The target is an antitoxin SocA-like Panacea domain-containing protein from Alphaproteobacteria: MPLDFQPNLPKIVELLLYLAHRKPGADKYQAVKFFYLADREHLARYGRPITSERYFALTYGPVASTAKDLLERNAYVMRAAGIDDLPFELAEKARGGPERRPIVVLGTPKRDVDLDLFSRSDLRVFDEILAKYGDYNFDQLFKLTHNHEAYKRAWNGRGSANRAPMKYEEMIEDKHAREAIVVDVGQVASHL

The starting design is a 63-residue minibinder: MENMTKEELKALIIEYLEKMPDLDLGDNVYEELEQNPPKDFLIEILKILIEVHEEEEEARRRQ

This is the structural model for those sequences.
């Protein structure tokens, strides 16, 4: 992989806490899309993602896999992140019968954000994404992200699986900008 | 699909969702169906569900 970034677990946890402060009641679907949109934008503008999260193309669009696992309280991922519990409450909104799982939403933060984990551009870009897309519903986020090259290439190449890993370099849709970033960043991306 | 009603599209979407209960984040689809979504959204969702289901069926037949 030309841009082989490694997930920054402390940053991912802290950005979820930041989201809980800024958009309480955001659901899990929205959260994983906001991460994707923000990392994509920061990479395109500044040559690196915010979180270096691992993105997968799933049935309903790009998914921040570590953020999703944390919101699902996955024991392995929480241990890897060094936490016993999330720094915010989870709440549920549910519709339908007993066969449907409730929809998880981010609830009350339990502490202030450690802003020292973020550059100014990290939070500026994330705030811009929330300002632009924070009130988008499932339909709007689905249609937006299904049109992205990085999603379409991963999804169409999945074979018989129901998911496929997405490539960061494909999130930069301008070919010349992509080549410039890959040349400048590709040798150090795994160390960022 | 263009000549199907929204109610016909919703019924088929639910049918495919019930065939594939393990698809991640599928619960959001049920909530969205209750919010009077645009017809083009319903068509897009149904197309991807049919595609996924057909690929799972083909994989099963190869085994």
């Amino acid at each position: 992989m030309p841009l082989d970034f490694q997930p920054n677990l402390p940053k991912i946890v802290e950005l979820l806490l930041y989201l809980a402060h800024r958009k309480p009641g955001a659901d899990k679907y929205q959260a994983v899309k906001f991460f994707y949109l923000a990392d994509r934008e920061h990479l395109a503008r500044y040559g690196r993602p915010i979180t270096s999260e691992r993105y997968f193309a799933l049935t309903y669009g790009p998914v921040a896999s570590t953020a999703k696992d944390l919101l699902e309280r996955n024991a392995y991922v929480m241990r890897a992140a060094g936490i016993d519990d999330l720094p915010f409450e989870l709440a549920e909104k549910a519709r339908g019968g007993p066969e449907r799982r409730p929809i998880v939403v981010l609830g009350t933060p339990k502490r202030d954000v450690d802003l020292d984990l973020f550059s100014r551009s990290d939070l500026r870009v994330f705030d811009e994404i929330l300002a632009k897309y924070g009130d988008y519903n499932f339909d709007q986020l689905f249609k937006l992200t299904h049109n992205h090259e990085a999603y379409k290439r991963a999804w169409n190449g999945r074979g018989s699986a129901n998911r496929a890993p997405m490539k960061y370099e494909e999130m930069i849709e301008d070919k010349h900008a992509r080549e410039a970033i890959v040349v400048d960043v590709g040798q150090v991306a795994s160390h960022l | 699909m263009e000549n199907m009603t929204k109610e016909e599209l919703k019924a088929l979407i639910i049918e495919y969702l019930e065939k594939m209960p393990d698809l991640d984040l599928g619960d959001n689809v049920y909530e969205e169906l209750e919010q009077n979504p645009p017809k083009d959204f319903l068509i897009e969702i149904l197309k991807i569900l049919i595609e996924v289901h057909e690929e799972e069926e083909e994989a099963r037949r190869r085994q």

The binder's second and third helices, and the loop before the second, cover the site. There the target offers aromatic side chains (Y29, Y60, F138, F142, W155) and many basic ones (K28, K68, R100, R101, K143, R158, R163). All structures and changes in binding described here come from computation, not experiment. Mutations are always in the binder.

## Candidate 1: E34D

E34, in the second helix, has no steady contact with the target. Shortening it to aspartate leaves predicted affinity about level. D34 forms a salt bridge with target R100, but this brings no evident benefit, and the starting design is kept.

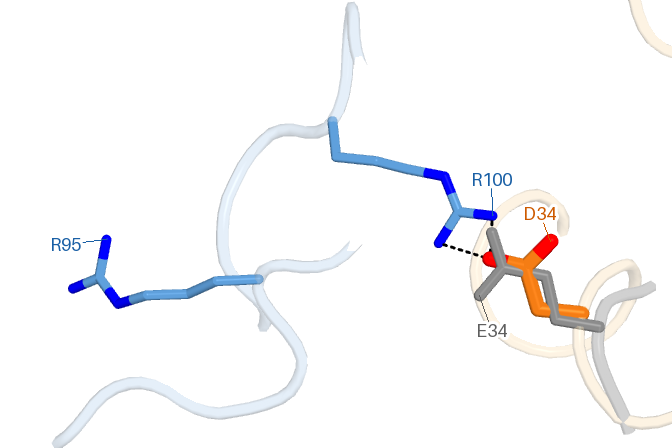
E34D near target R95 and R100, with the old side chain gray, the new one orange and target residues blue. The close-ups each come from a single predicted structure, whose polar contacts are dashed; some don't hold up in repeat predictions, and the text doesn't count them.

## Candidate 2: D27E

Binder D27, early in the second helix, lies against target R101, forming a salt bridge and a hydrogen bond to its backbone. With glutamate, predicted affinity rises sharply. E27 bridges both K28 and R101 and rests on I103, probably because the extra methylene extends its reach. Binder E18 also pairs with R100, and the L23 backbone bonds to R101. This becomes the working design.

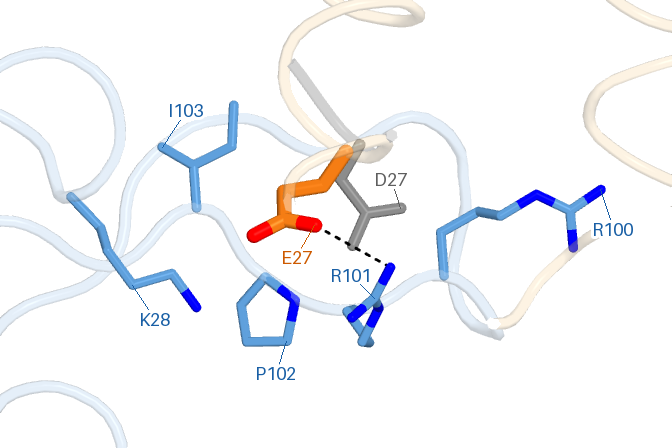
D27E with target K28, R101 and I103.

## Candidate 3: E31Y

E31, in the second helix, pairs with target K93 and touches I103, though it lies near the target's acidic D27. Tyrosine here makes predicted affinity fall steeply. No reliable pose emerges, so lost charge and added bulk are only possible explanations.

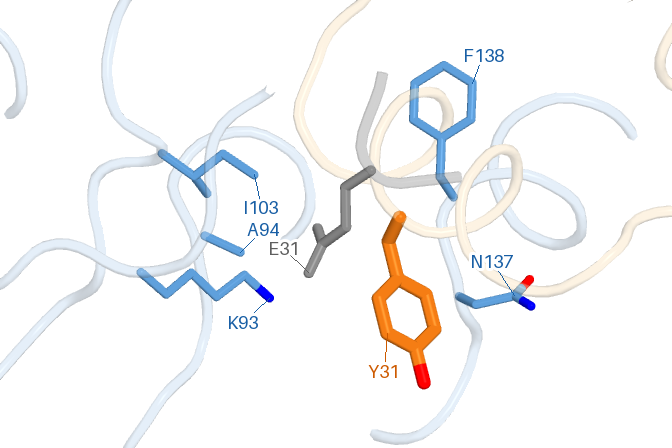
E31Y laid onto the working design's pose, with target K93, I103 and F138.

## Candidate 4: L23R

Loop residue L23 hydrogen-bonds to target R101 through its backbone. Predicted affinity falls far with arginine. R23 bonds to T59 instead, and its positive charge may be unwelcome at so basic a site.

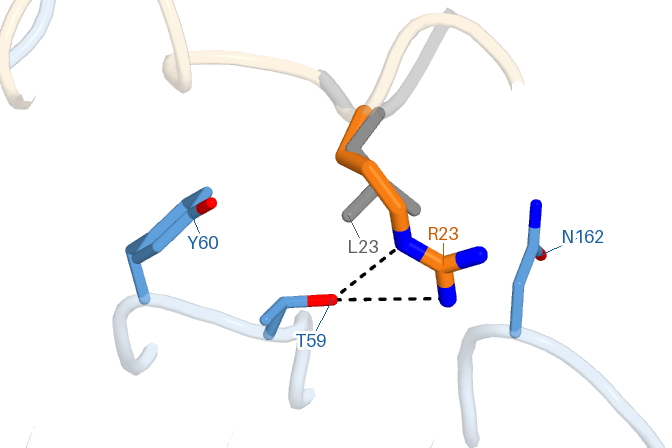
L23R with target T59, Y60 and N162.

## Candidate 5: E27W

Tryptophan replaces the glutamate that links target K28 and R101 and touches I103. The result is a large fall in predicted affinity. The binder cannot be placed with confidence, but a bulky neutral ring would forfeit both salt bridges.

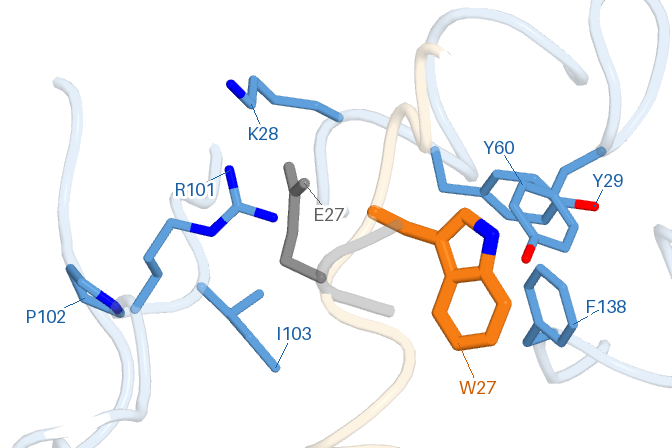
E27W with target K28, R101 and I103.

## Candidate 6: L49F

L49, in the third helix, rests against target Y60. On enlarging it to phenylalanine, predicted affinity falls heavily. The pose is uncertain, and one possibility is that the space beside Y60 cannot take a rigid ring.

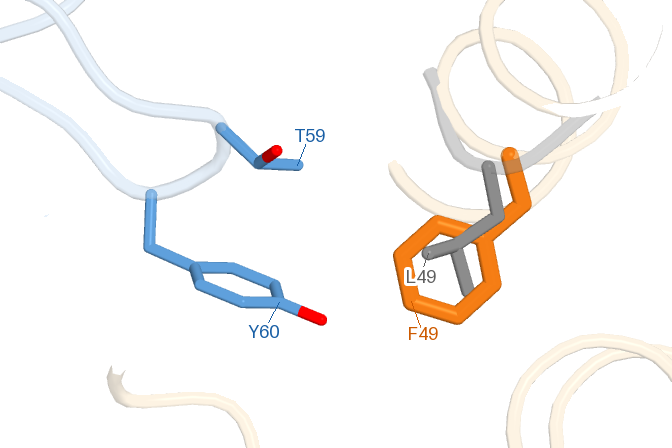
L49F with target T59 and Y60.

## Candidate 7: E27R

This mutation reverses the charge of E27, the partner of target K28 and R101. Predicted affinity falls sharply. There is no dependable pose, though repulsion from those two basic residues is a likely cause.

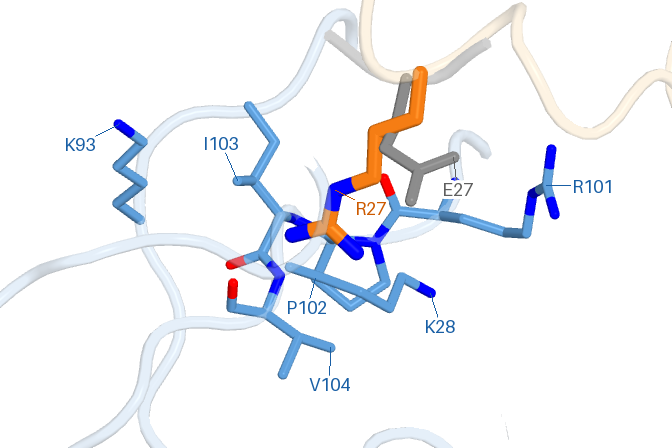
E27R laid onto the working design's pose, with target K28, R101 and I103.

## Candidate 8: L25F

L25, in the loop before the second helix, contacts target K28 and Y29. With phenylalanine, predicted affinity rises. The ring keeps both contacts and reaches V63 and K68, apparently filling the hollow more completely. The binder's P21 backbone gains a hydrogen bond to R101, while E18 loses its pairing with R100. L25F joins D27E in the working design.

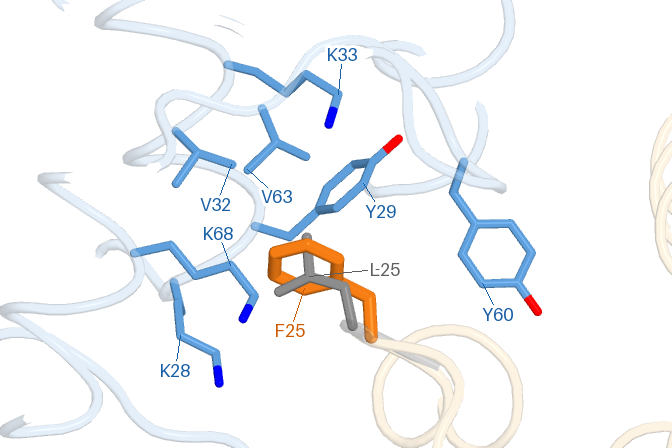
L25F with target K28, Y29, V63 and K68.

## Candidate 9: E44I

E44, in the third helix, lies against target F142. Isoleucine brings a steep fall in predicted affinity. I44 still touches F142, so the local contact does not explain the result. Farther away, binder F25 gains contact with Y60, but the P21–R101 hydrogen bond and E27–K28 salt bridge disappear, suggesting a shift in the binder's seating.

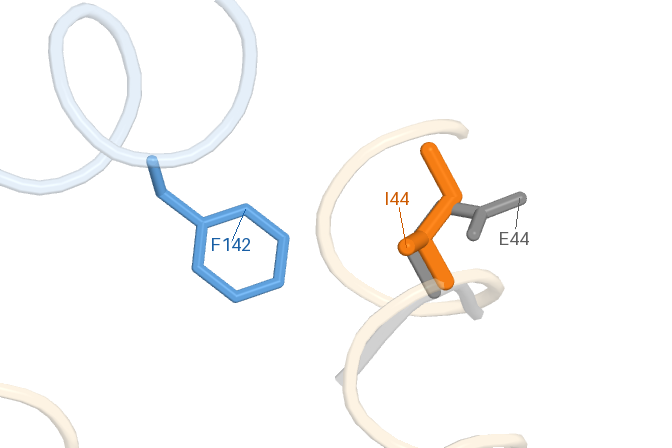
E44I with target F142.

## Candidate 10: L23I

L23, whose backbone bonds to target R101, is exchanged for its isomer. Predicted affinity falls by a wide margin. I23 keeps that bond and touches T59, and binder F25 reaches Y60, but the P21–R101 bond and N28–Y29 contact are lost. As arginine also fares badly, the loop may depend on leucine's particular shape.

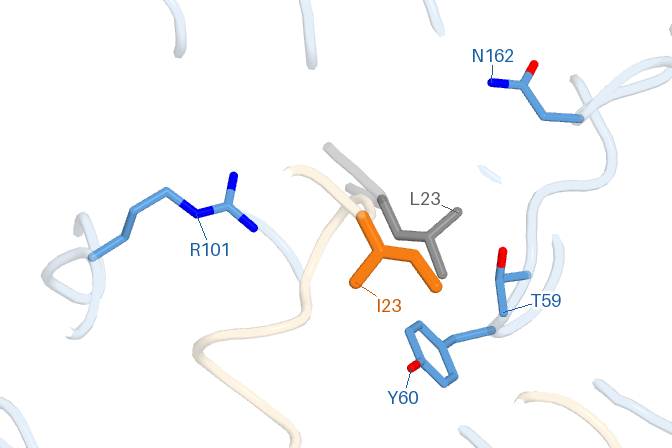
L23I with target T59, Y60 and R101.

## Candidate 11: G26N and E56Q

G26, at the start of the second helix, only grazes target Y60 and R101, while E56, in the third, brushes N162. When both are mutated, predicted affinity rises. N26 hydrogen-bonds to Y60, whereas Q56 has no steady contact. Binder E32 also bonds to N137, and L49 regains contact with Y60. The N26 bond is a plausible contributor, but neither mutation is tested alone. Both enter the working design.

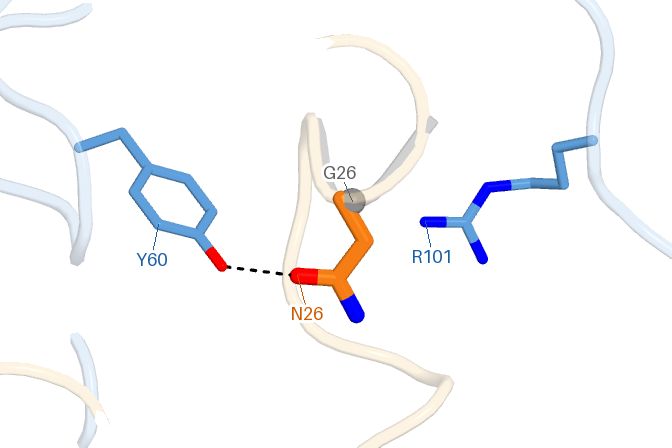
G26N with target Y60 and R101.

## Candidate 12: D40V

D40, near the start of the third helix, forms a salt bridge with target K143. Predicted affinity hardly moves with valine. V40 makes no lasting contact, so the bridge seems dispensable. The working design keeps D40.

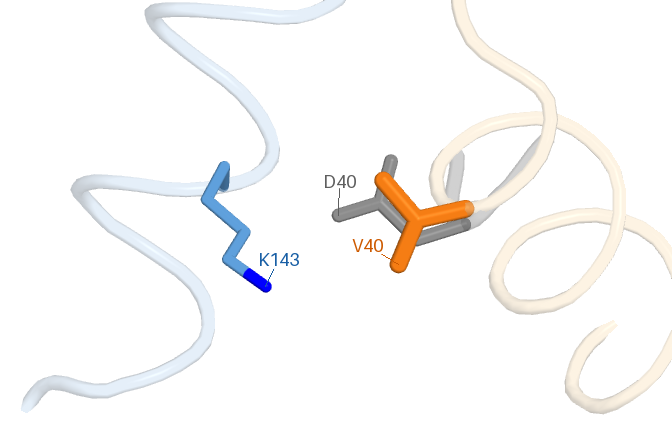
D40V with target K143.

## Candidate 13: N28Q and E31D

In the second helix, N28 hydrogen-bonds to target D27 and touches Y29 and F138, while E31 lies on I103 near that same aspartate. The double mutation leaves predicted affinity essentially unchanged. Q28 loses the hydrogen bond but adds contact with I103, and D31 stays on I103 without the close like-charge approach. Binder L23 and F25 also reach N162 and V32, respectively. Gains and losses may cancel, and neither mutation is retained.

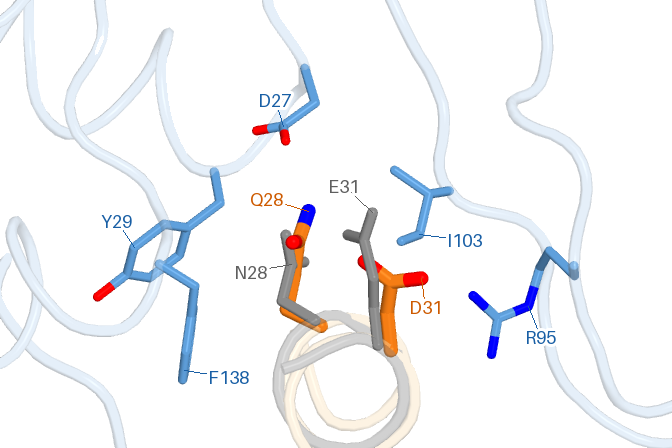
N28Q and E31D with target D27, Y29, I103 and F138.

## Candidate 14: E27Y

Tyrosine replaces E27, which pairs with target K28 and R101 and lies against R101 and I103. Predicted affinity falls. Y27 keeps only the packing against R101, and the backbone bonds from binder P21 and L23 to that arginine vanish. Together with the other substitutions here, this points to a need for negative charge with enough reach.

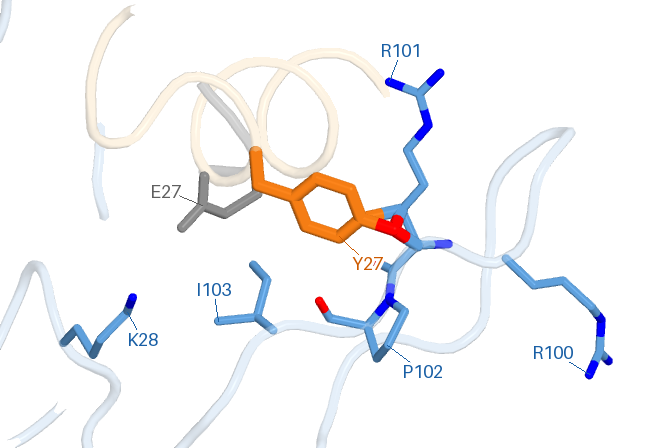
E27Y with target K28, R101 and I103.

## Candidate 15: P38E

P38, in the loop between the second and third helices, touches target D139. Glutamate makes no appreciable difference to predicted affinity. E38 has no stable target contact, which suggests that the proline's contact matters little. The working design stays as it is.

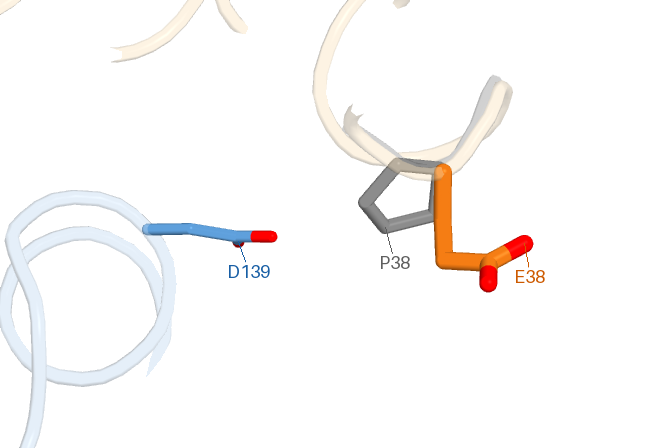
P38E with target D139.

## Candidate 16: F25Q

F25 nestles among target K28, Y29, V63 and K68. On changing it to glutamine, predicted affinity falls. Q25 touches only Y29, and binder D24 loses its salt bridge to R163, although I45 gains contact with F138. Phenylalanine outperforms both leucine and glutamine, so broad nonpolar coverage probably matters here.

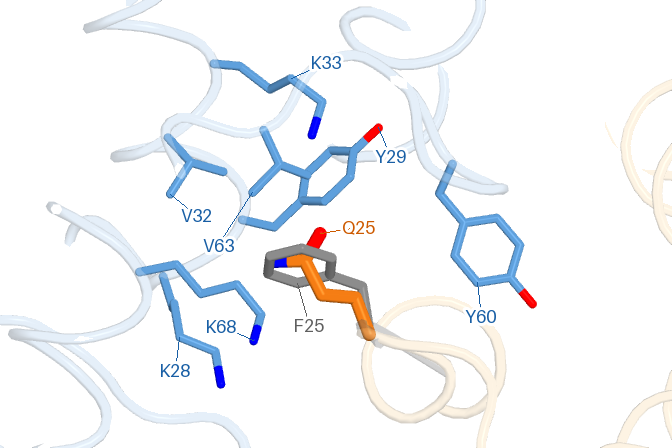
F25Q with target K28, Y29, V63 and K68.

## Candidate 17: D24W and E51F

Loop residue D24 pairs with target K68 and R163 and touches L58, though it sits near the acidic E72. E51, in the third helix, pairs with R158. With both made aromatic, predicted affinity falls steeply. W24 lies against L58, V63, K68 and R163, while F51 scarcely reaches R158. Binder F25 gains contact with V32, and E32 loses its bond to N137. The added packing probably cannot replace the lost salt bridges, but the two mutations' shares cannot be separated.

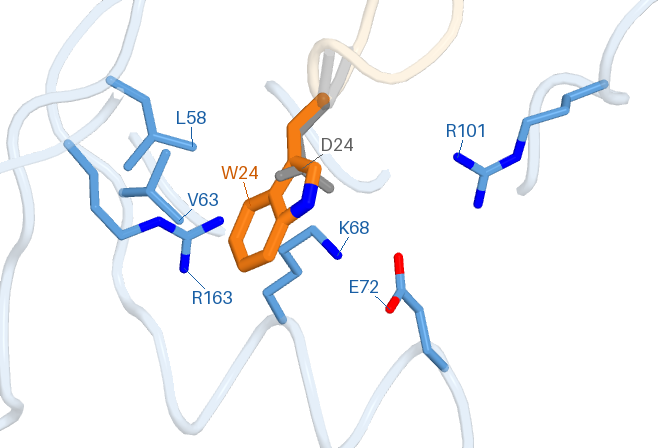
D24W with target L58, V63, K68 and R163.

## The final design and the target's preferences

The best design is candidate 11, which carries L25F, G26N, D27E and E56Q. Its predicted affinity is far above that of the starting design, and its interface is modelled with confidence.

Its sequence is: MENMTKEELKALIIEYLEKMPDLDFNENVYEELEQNPPKDFLIEILKILIEVHEEQEEARRRQ

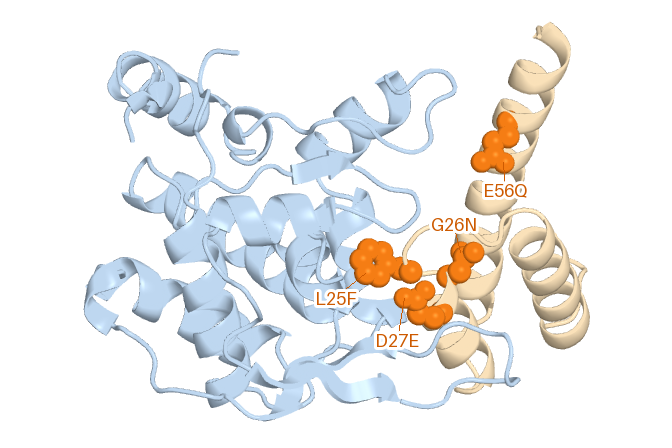
The final complex, with the target pale blue, the binder pale orange and the side chains that differ from the start as orange spheres.

The predictions favor a closely fitted stretch from binder position 23 to 27. The clearest preferences are glutamate at 27, spanning target K28 and R101, and phenylalanine at 25, among K28, Y29, V63 and K68. Leucine is preferred at 23. Asparagine at 26, bonded to target Y60, is supported only in combination with Q56. Acids at 24 and 51, facing target K68, R163 and R158, are favored as a pair over aromatics.

The rest of the modelled interface covers the target's aromatic surface, using binder V29, F41, I45, I48, L49 and V52. Of these, only L49 is varied, and leucine is preferred to phenylalanine. Positions 34, 38 and 40 tolerate the substitutions tried, so an individual salt bridge need not count for much.

The predictions argue against aromatic or basic residues at 27, glutamine at 25, tyrosine at 31, arginine or isoleucine at 23, and isoleucine at 44. They favor acids that reach the target's clustered basic residues, and added hydrophobic bulk only where there appears to be room for it.